Substitutions in a nanobody modelled against a stress-response A/B barrel protein

The target was a stress-response A/B barrel domain-containing protein from Flavobacteriaceae, or possibly one domain of it.

Target sequence: MQRRNFITGTAAAALASGILSKTVIDEIAPAKQFYNHYLLFWLKKDLTAQEVANFPQFFEELGKLPYLKSIHYGGPANSSPRKVLDNSFSYNVVMTFDSLEDLETYGKLPKHLEIVKKYSVYWDKMQVHDSVLK

Starting nanobody, numbered sequentially rather than by an antibody scheme: QVKLEESGGGLVQAGRSLRLSCAASEHLDNYLFTGWFRQAPGKERESVAVIFSGSGYTSYADSVKGRFTISRDNAKKTLYLQMNSLKPEDTAVYYCAAQGARFGSSMSWGQGTQVTVSS

Structure prediction before any mutation:
């Protein structure tokens, strides 16, 4: 056993010899995967300053619901323009979940549906991207 | 904790202009948005204008569109409100505000500056 972190290149050899202990493999295992629920919102153009200022309350209410691991929200960054850059959205939200079951259960909560309906009058368009990350 | 300090209020005749300033203790890009709110006697506080940190997108109350302009100077950590063609109904205490960018953040408020528009 030469190094603690040689698992990637020598995994086949470890299986044949049984040299690596279960504990050593567990210590260097990759981080657990998690699920990202990414939302983009395009607000109606005729909203007043009050309505625009109120809209983040939508995310604050969503963030108090169970099954959610983390929530972060904001808007387009002031990064330099590029052809592949789409900064046309008003708000974005990053929600993470420990499992796909938690993500799907969260989306079906009666309170979640009520909150979405309450704030849905604020936007023209939304997009959702669900992904797995590790 | 962010500190916000308004200045530039005062008594002004209708039809004239006034510029409010708000000095922030932190860089303005640390907030989701910054803005100006006002509270007239006997009325609830209302949003007047907001500006988003990343995009620079602005939105206004209908009553001030075309007359008021929100802007900022990031190097000076300062938010501005240019108020043109002032009307008596613009009389209020004007507050600078900043919406924190982190979940659970509340709006931070300045102490307010009085604007009085005489006819």
């Amino acid at each position: 056993m030469q190094r603690r972190n040689f698992i990637t290149g020598t995994a086949a050899a470890a299986l044949a010899s049984g040299i690596l202990s279960k504990t050593v493999i567990d210590e260097i295992a990759p981080a657990k995967q998690f699920y990202n629920h990414y939302l983009l919102f395009w607000l109606k153009k005729d909203l007043t300053a009050q309505e625009v200022a109120n809209f983040p309350q939508f995310f604050e209410e969503l963030g108090k619901l169970p099954y959610l691991k983390s929530i972060h929200y904001g808007g387009p960054a002031n990064s330099s323009p590029r052809k592949v850059l789409d900064n046309s959205f008003s708000y974005n939200v990053v929600m993470t979940f420990d499992s796909l079951e938690d993500l799907e259960t969260y989306g079906k909560l009666p309170k979640h549906l009520e909150i979405v309906k309450k704030y849905s009058v604020y936007w023209d368009k939304m997009q959702v991207h669900d992904s797995v990350l590790k | 904790q962010v500190k916000l300090e308004e200045s530039g209020g005062g008594l002004v005749q209708a039809g004239r202009s006034l510029r409010l300033s708000c000095a922030a203790s932190e860089h303005l890009d640390n907030y989701l948005f910054t803005g100006w709110f006002r509270q007239a006697p006997g009325k609830e506080r209302e949003s007047v204008a907001v500006i988003f940190s990343g995009s620079g997108y602005t939105s206004y109350a209908d009553s001030v569109k075309g007359r008021f302009t929100i802007s900022r100077d990031n190097a000076k950590k300062t938010l501005y409100l240019q108020m043109n063609s002032l009307k008596p109904e613009d009389t209020a205490v004007y507050y600078c505000a900043a919406q924190g960018a982190r979940f659970g953040s509340s709006m931070s408020w300045g102490q307010g500056t009085q604007v009085t528009v005489s006819s």

Binding was never measured; all structures and outcomes here were computed by a prediction model.

The first variant changed nanobody Phe33 to Tyr in CDR1 and Gly54 to Ala in CDR2. Phe33 had rested on target Ala53, while Gly54 only grazed target Pro76 and Asn78. Given these substitutions, the model expected weaker binding. It could not place the variant reliably, leaving the cause unclear, and the starting design remained the running best.

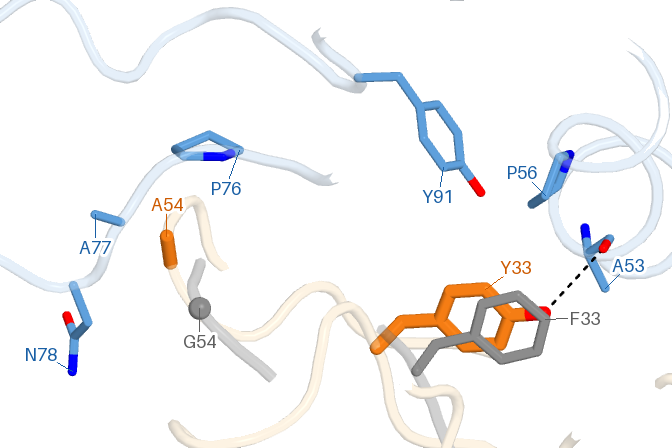
Phe33 to Tyr and Gly54 to Ala near target Ala53, Pro76 and Asn78, with old side chains gray, new ones orange and target residues blue. The close-ups each come from a single predicted structure, whose polar contacts are dashed; only those that persist from model to model count as bonds in the text.

Gly54 to Arg, beside the same target loop, was paired with Gly104 to Phe in CDR3, where the glycine backbone had hydrogen-bonded to target Glu60. The predicted binding call was a large loss. No dependable pose emerged; bulky side chains may have crowded the interface or disfavored a loop shape that glycine allowed.

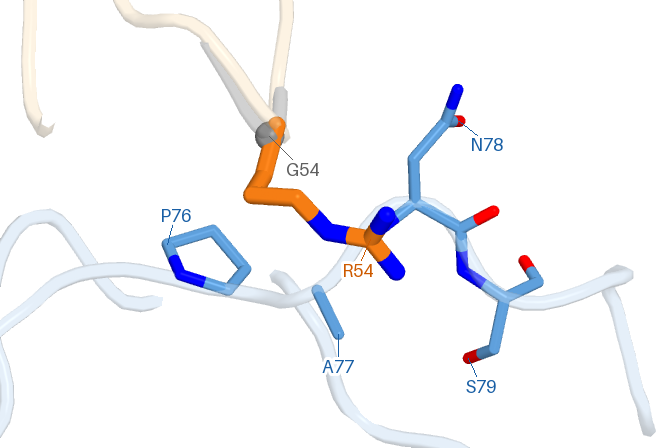
Gly54 to Arg, overlaid on the earlier pose, near target Pro76, Ala77 and Asn78.

Phe103 to Tyr and Gly104 to Ala altered adjacent CDR3 residues. Phe103 had lain against target Glu60, Gly63, Ile71 and Tyr73, with Gly104 bonded to Glu60. The model suggested that the pair greatly hindered recognition. The pose was again uncertain. Only a hydroxyl and a methyl had been added, so this segment probably had little tolerance for change.

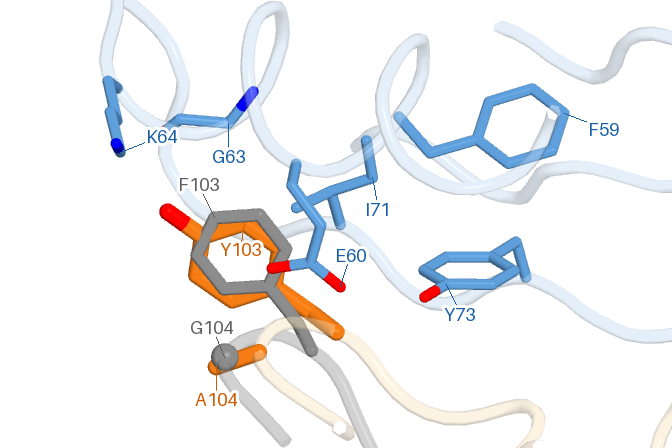
Phe103 to Tyr and Gly104 to Ala near target Glu60, Gly63, Ile71 and Tyr73.

Leu32 to Ile in CDR1 accompanied Gln99 to Tyr in CDR3. Leu32 had contacted target Pro56, Tyr73, Gly74 and Tyr91, whereas Gln99 only brushed Tyr73. In silico, the pair raised affinity, and it became the running best. Ile32 gave up Pro56, but Tyr99 packed against both Pro56 and Tyr73 and hydrogen-bonded to the latter. A ring bearing a hydroxyl plausibly suited this proline and aromatic surface, although neither substitution was tested alone.

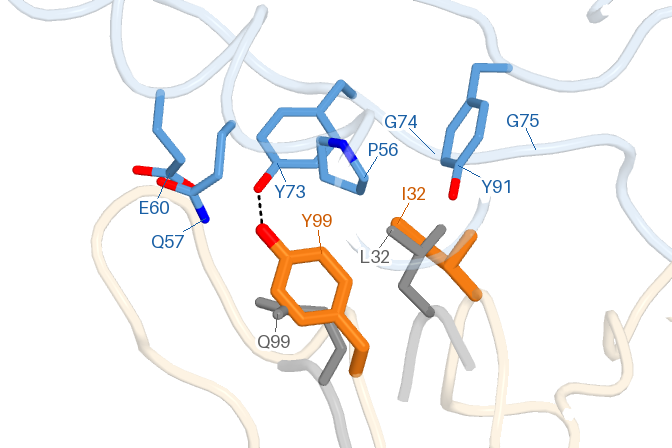
Leu32 to Ile and Gln99 to Tyr near target Pro56, Tyr73, Gly74 and Tyr91.

On that background, Ile32 to Met was combined with Ser105 to Gly in CDR3. Ile32 had packed against target Tyr73, Gly74 and Tyr91, and Ser105 had skimmed Glu60. The model expected greatly diminished binding. Met32 lost Tyr73, Gly105 made only faint contact, and nanobody Phe103 left target Glu60, Gly63 and Ile71. The added glycine may have loosened CDR3.

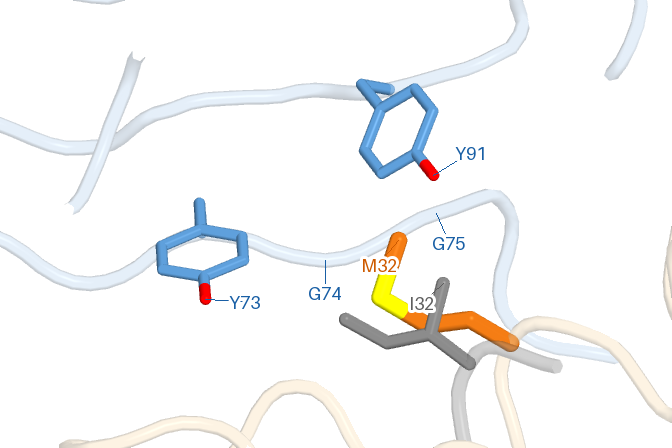
Ile32 to Met near target Tyr73, Gly74 and Tyr91.

Ile32 to Met, at the target Tyr73 patch, was also tried with Phe103 to Leu, replacing the ring that covered target Glu60, Gly63 and Ile71. The computed binding call was a loss. Met32 traded Tyr73 for Gly75, and Leu103 no longer reached Gly63. Leucine probably covered the surface exposed by this helical glycine less well than a flat ring.

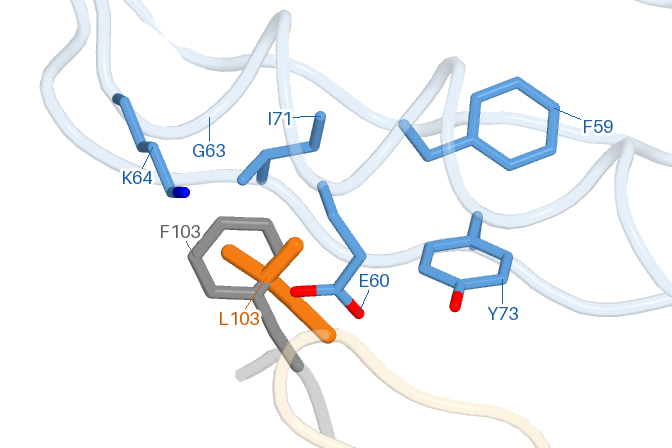
Phe103 to Leu near target Glu60, Gly63 and Ile71.

Val50 to Ile in CDR2 was paired with Phe103 to Ile. Val50 had touched target Ala49 and Val52, and Phe103 target Glu60, Gly63 and Ile71. The model suggested poorer recognition. Ile50 retained only Val52, while Ile103 reached Tyr73 but missed Gly63. Hydrophobicity alone thus seemed insufficient at these sites.

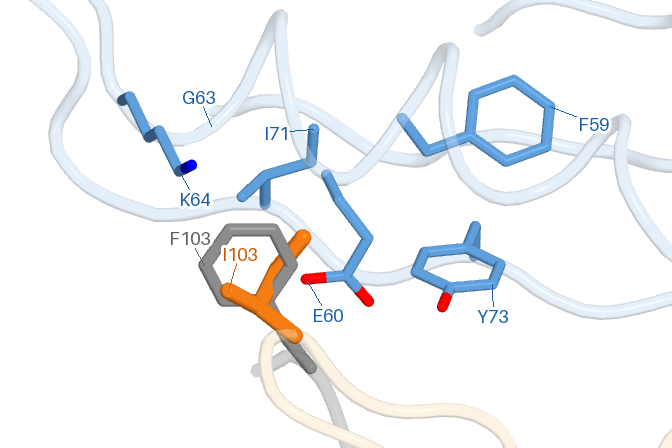
Phe103 to Ile near target Glu60, Gly63, Ile71 and Tyr73.

Phe52 to Tyr in CDR2 came with Phe103 to Trp. The former ring had lain on target Val52 and Tyr91, the latter on Glu60, Gly63 and Ile71. In silico, affinity fell. Tyr52 kept its partners, but Trp103 found no stable contact, and nanobody Gly104 lost its bond to target Glu60. The indole was probably too large for the site.

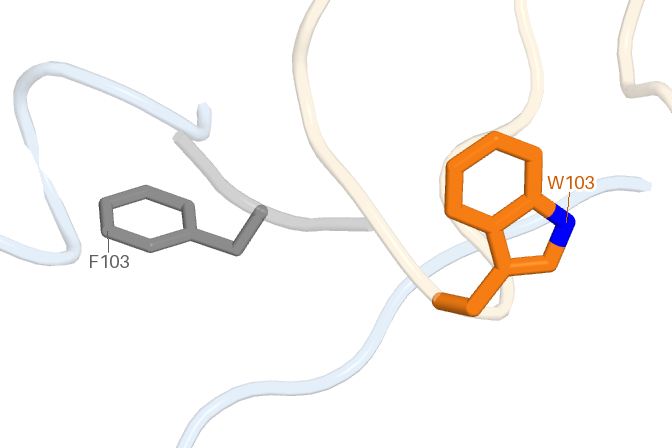
Phe103 to Trp, with the old binder overlaid on the new pose and no target residue near enough to draw.

Val50 to Phe and Gly54 to Val both enlarged CDR2 residues. Val50 had sat against target Ala49 and Val52, and Gly54 had grazed Pro76 and Asn78. Given this pair, the model expected much weaker binding. It settled on no reliable pose. A ring at position 50 may have crowded the target helix, though the contacts could not confirm this.

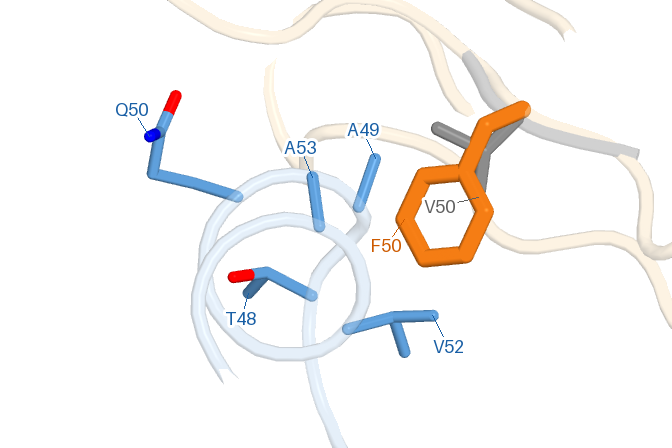
Val50 to Phe, overlaid on the earlier pose, near target Ala49 and Val52.

Ile32 to Phe was combined with Ser105 to Asn. Ile32 had contacted target Tyr73, Gly74 and Tyr91, while Ser105 lightly touched Glu60. The predicted call was a large loss of binding. Phe32 lost Tyr91, Asn105 packed against Tyr73, and nanobody Phe103 again left its site, despite new contacts elsewhere. Both Ser105 replacements coincided with that displacement, suggesting that serine helped shape CDR3, although position 32 changed each time too.

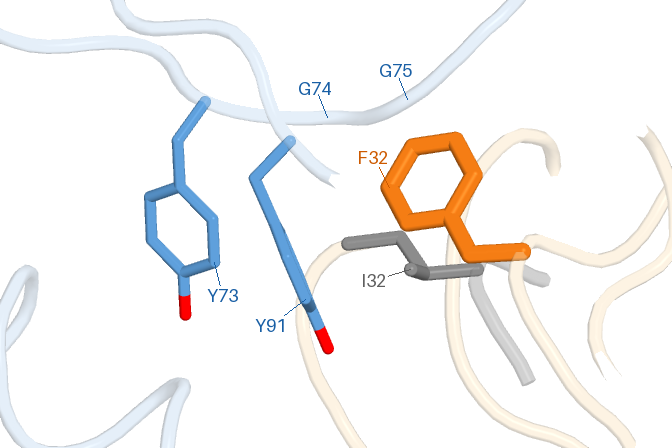
Ile32 to Phe near target Tyr73, Gly74 and Tyr91.

Ile32 to Val and Phe33 to Tyr altered neighboring CDR1 residues, the first lying on target Tyr73, Gly74 and Tyr91 and the second on Ala53. The model suggested that they hindered recognition. Val32 lost Tyr73, Tyr33 only skimmed the target, and nanobody Val50 lost target Ala49. Valine was perhaps too short, and the hydroxyl poorly suited to packing near alanine.

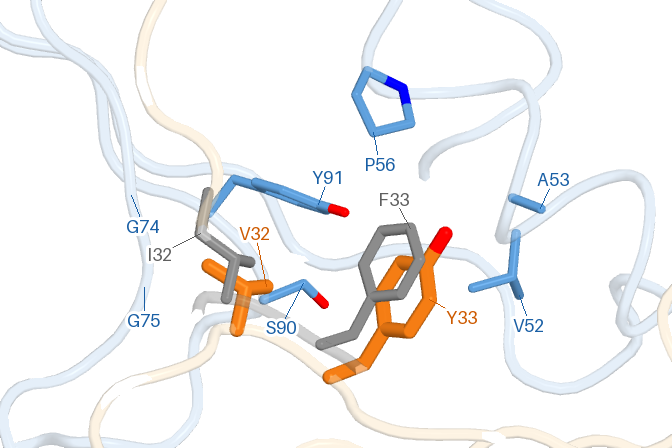
Ile32 to Val and Phe33 to Tyr near target Ala53, Gly74 and Tyr91.

Val50 to Tyr, beside target Ala49 and Val52, accompanied Gly104 to Asp, at the backbone bond to target Glu60. In silico, the pair lowered affinity. Tyr50 packed more widely and hydrogen-bonded to the backbone of target Leu47, but the pose shifted, Asp104 made no stable contact, and nanobody Ile32 lost target Tyr73 and Gly74. Charge repulsion from Glu60 may have contributed, though uncharged replacements of Gly104 had also fared poorly.

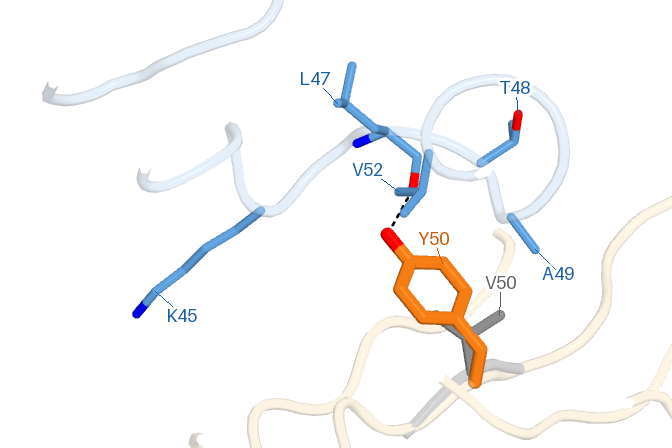
Val50 to Tyr, with the old binder overlaid on the new pose, near target Leu47, Ala49 and Val52.

Phe52 to Leu and Tyr57 to Ile replaced CDR2 aromatics. Phe52 had packed against target Val52 and Tyr91, and Tyr57 had hydrogen-bonded to the backbone of target Lys45. The model expected improved binding, and this variant became the running best. Leu52 kept both partners and added target Ser90, which Ile57 just brushed. The Lys45 bond disappeared, as did hydrogen bonds from nanobody Ser47 and Ser59. Leucine may have fitted more snugly, but the contacts did not fully explain the gain.

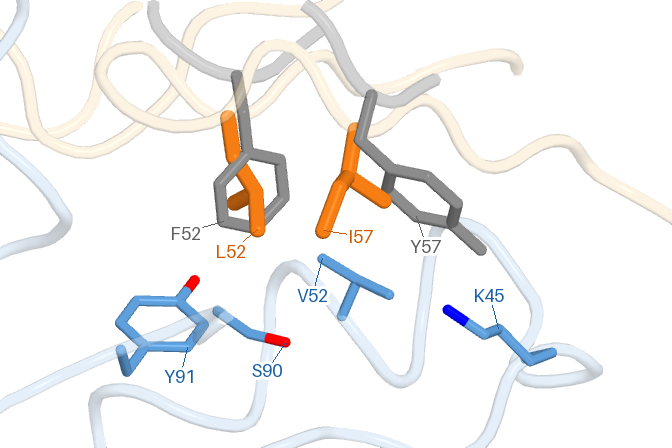
Phe52 to Leu and Tyr57 to Ile near target Lys45, Val52, Ser90 and Tyr91.

From this design, Val50 to Tyr was tried with the reversion Leu52 to Phe. Val50 now touched target Ala49, and Leu52 target Val52, Ser90 and Tyr91. The computed binding call was a large loss. Tyr50 again bonded to the target Leu47 backbone, but the nanobody adopted a different pose in which Phe52 missed Tyr91. Both Tyr50 variants had moved, suggesting that the ring gained its contacts by displacing the binder.

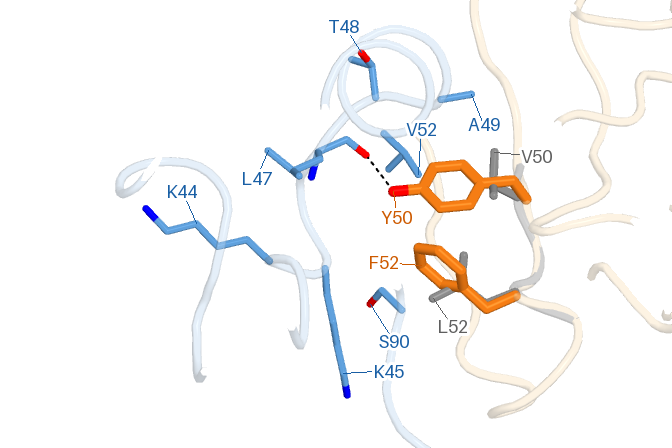
Val50 to Tyr and Leu52 to Phe, with the old binder overlaid on the new pose, near target Leu47, Ala49, Val52 and Ser90.

Gly54 to Val was paired with Tyr99 to Pro. Gly54 had grazed target Pro76, while Tyr99 had packed against target Pro56 and Tyr73 and hydrogen-bonded to Tyr73. The model suggested little effect on recognition, and the running best was retained. Pro99 had no lasting contact, but Val54 packed against target Pro76, Ala77 and Asn78, and nanobody Phe103 gained target Phe59 and Tyr73. This new packing may have offset the loss of the tyrosine.

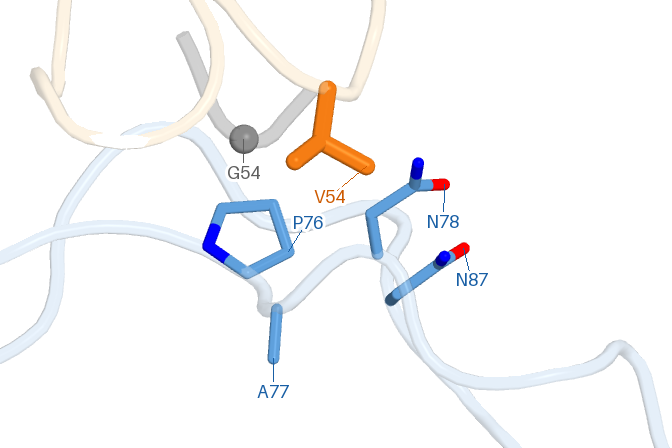
Gly54 to Val near target Pro76, Ala77 and Asn78.

Ser59 to Val in CDR2 accompanied Tyr99 to Asn. Ser59 had rested on target Ala49 and Val52, and Tyr99 on Pro56 and Tyr73. In silico, affinity dropped sharply. Val59 added target Thr48, whereas Asn99 only skimmed Ala53 and Pro56. The ring's packing and hydrogen bond were probably lost without enough compensation this time, although Val59 could also have been unfavorable.

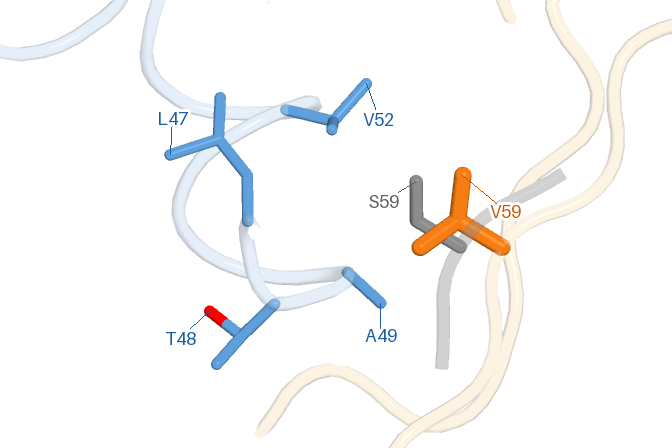
Ser59 to Val near target Thr48, Ala49 and Val52.

Asp29 to Gly in CDR1 was combined with the reversion Ile32 to Leu. Asp29 had lightly touched target Asn78, and Ile32 had packed against Tyr73, Gly74 and Tyr91. The model expected essentially unaltered binding, so neither substitution was carried forward. Gly29 made no stable contact, and Leu32 regained target Pro56. Leucine and isoleucine appeared interchangeable, which pointed to Tyr99 as the likelier source of the earlier gain.

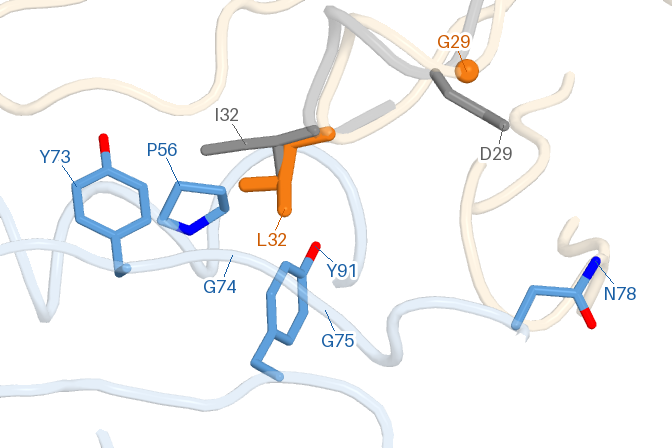
Ile32 to Leu and Asp29 to Gly near target Pro56, Tyr73, Asn78 and Tyr91.

Phe33 to Glu was paired with Gly104 to Tyr. Phe33 had lain on target Ala53, and the Gly104 backbone had bonded to target Glu60. The predicted call was a large loss of binding. Glu33 contacted target Val52 and hydrogen-bonded to Tyr91, but Tyr104 did not engage, and nanobody Leu52, Tyr99 and Phe103 lost target Ser90, Tyr73 and Gly63, respectively. A charge in a nonpolar patch and a side chain at position 104 may both have disturbed the fit.

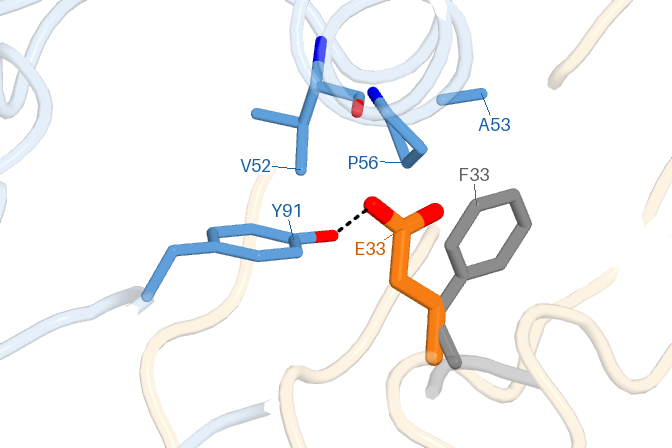
Phe33 to Glu near target Val52, Ala53 and Tyr91.

The best design overall carried Leu32 to Ile, Phe52 to Leu, Tyr57 to Ile and Gln99 to Tyr. It was predicted to bind far better than the starting design, with a confidently modelled interface.

Final nanobody: QVKLEESGGGLVQAGRSLRLSCAASEHLDNYIFTGWFRQAPGKERESVAVILSGSGITSYADSVKGRFTISRDNAKKTLYLQMNSLKPEDTAVYYCAAYGARFGSSMSWGQGTQVTVSS

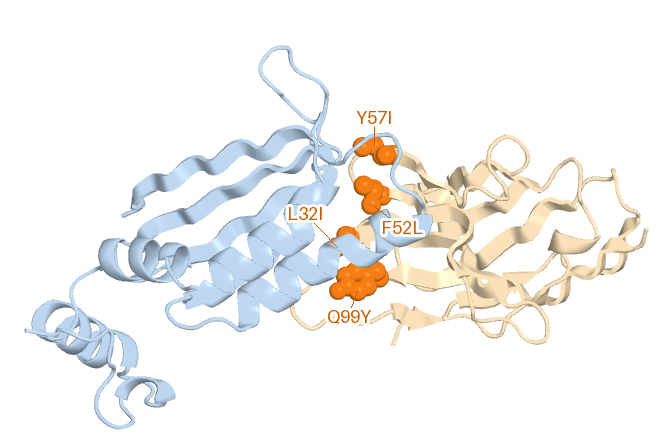
The final complex, with the target pale blue, the nanobody pale orange and side chains differing from the start as orange spheres.

The predictions favored closely fitted, largely hydrophobic packing across a target helix and its neighboring strands, though paired substitutions left each preference an inference. In nanobody CDR3, they favored Phe103 over target Glu60, Gly63 and Ile71, Gly104 with its backbone bonded to Glu60, and serine at position 105. Tyr99 suited target Pro56 and Tyr73, and was replaced without predicted cost only alongside Val54. In CDR1, position 32 suited isoleucine or leucine against target Tyr73, Gly74 and Tyr91, with Phe33 on target Ala53. In CDR2, they favored a compact Val50 on target Ala49 and Leu52 against target Val52, Ser90 and Tyr91, accompanied by Ile57. Nanobody Ser47, Ser59 and the Tyr60 backbone held the helix near target Ala49.

The predictions argued against any side chain at nanobody position 104, smaller or larger residues at 103, rings at 50, added polarity at 33, and methionine, valine or phenylalanine at 32. Extra hydrogen bonds did not appear to repay a disturbed pose or lost CDR3 packing.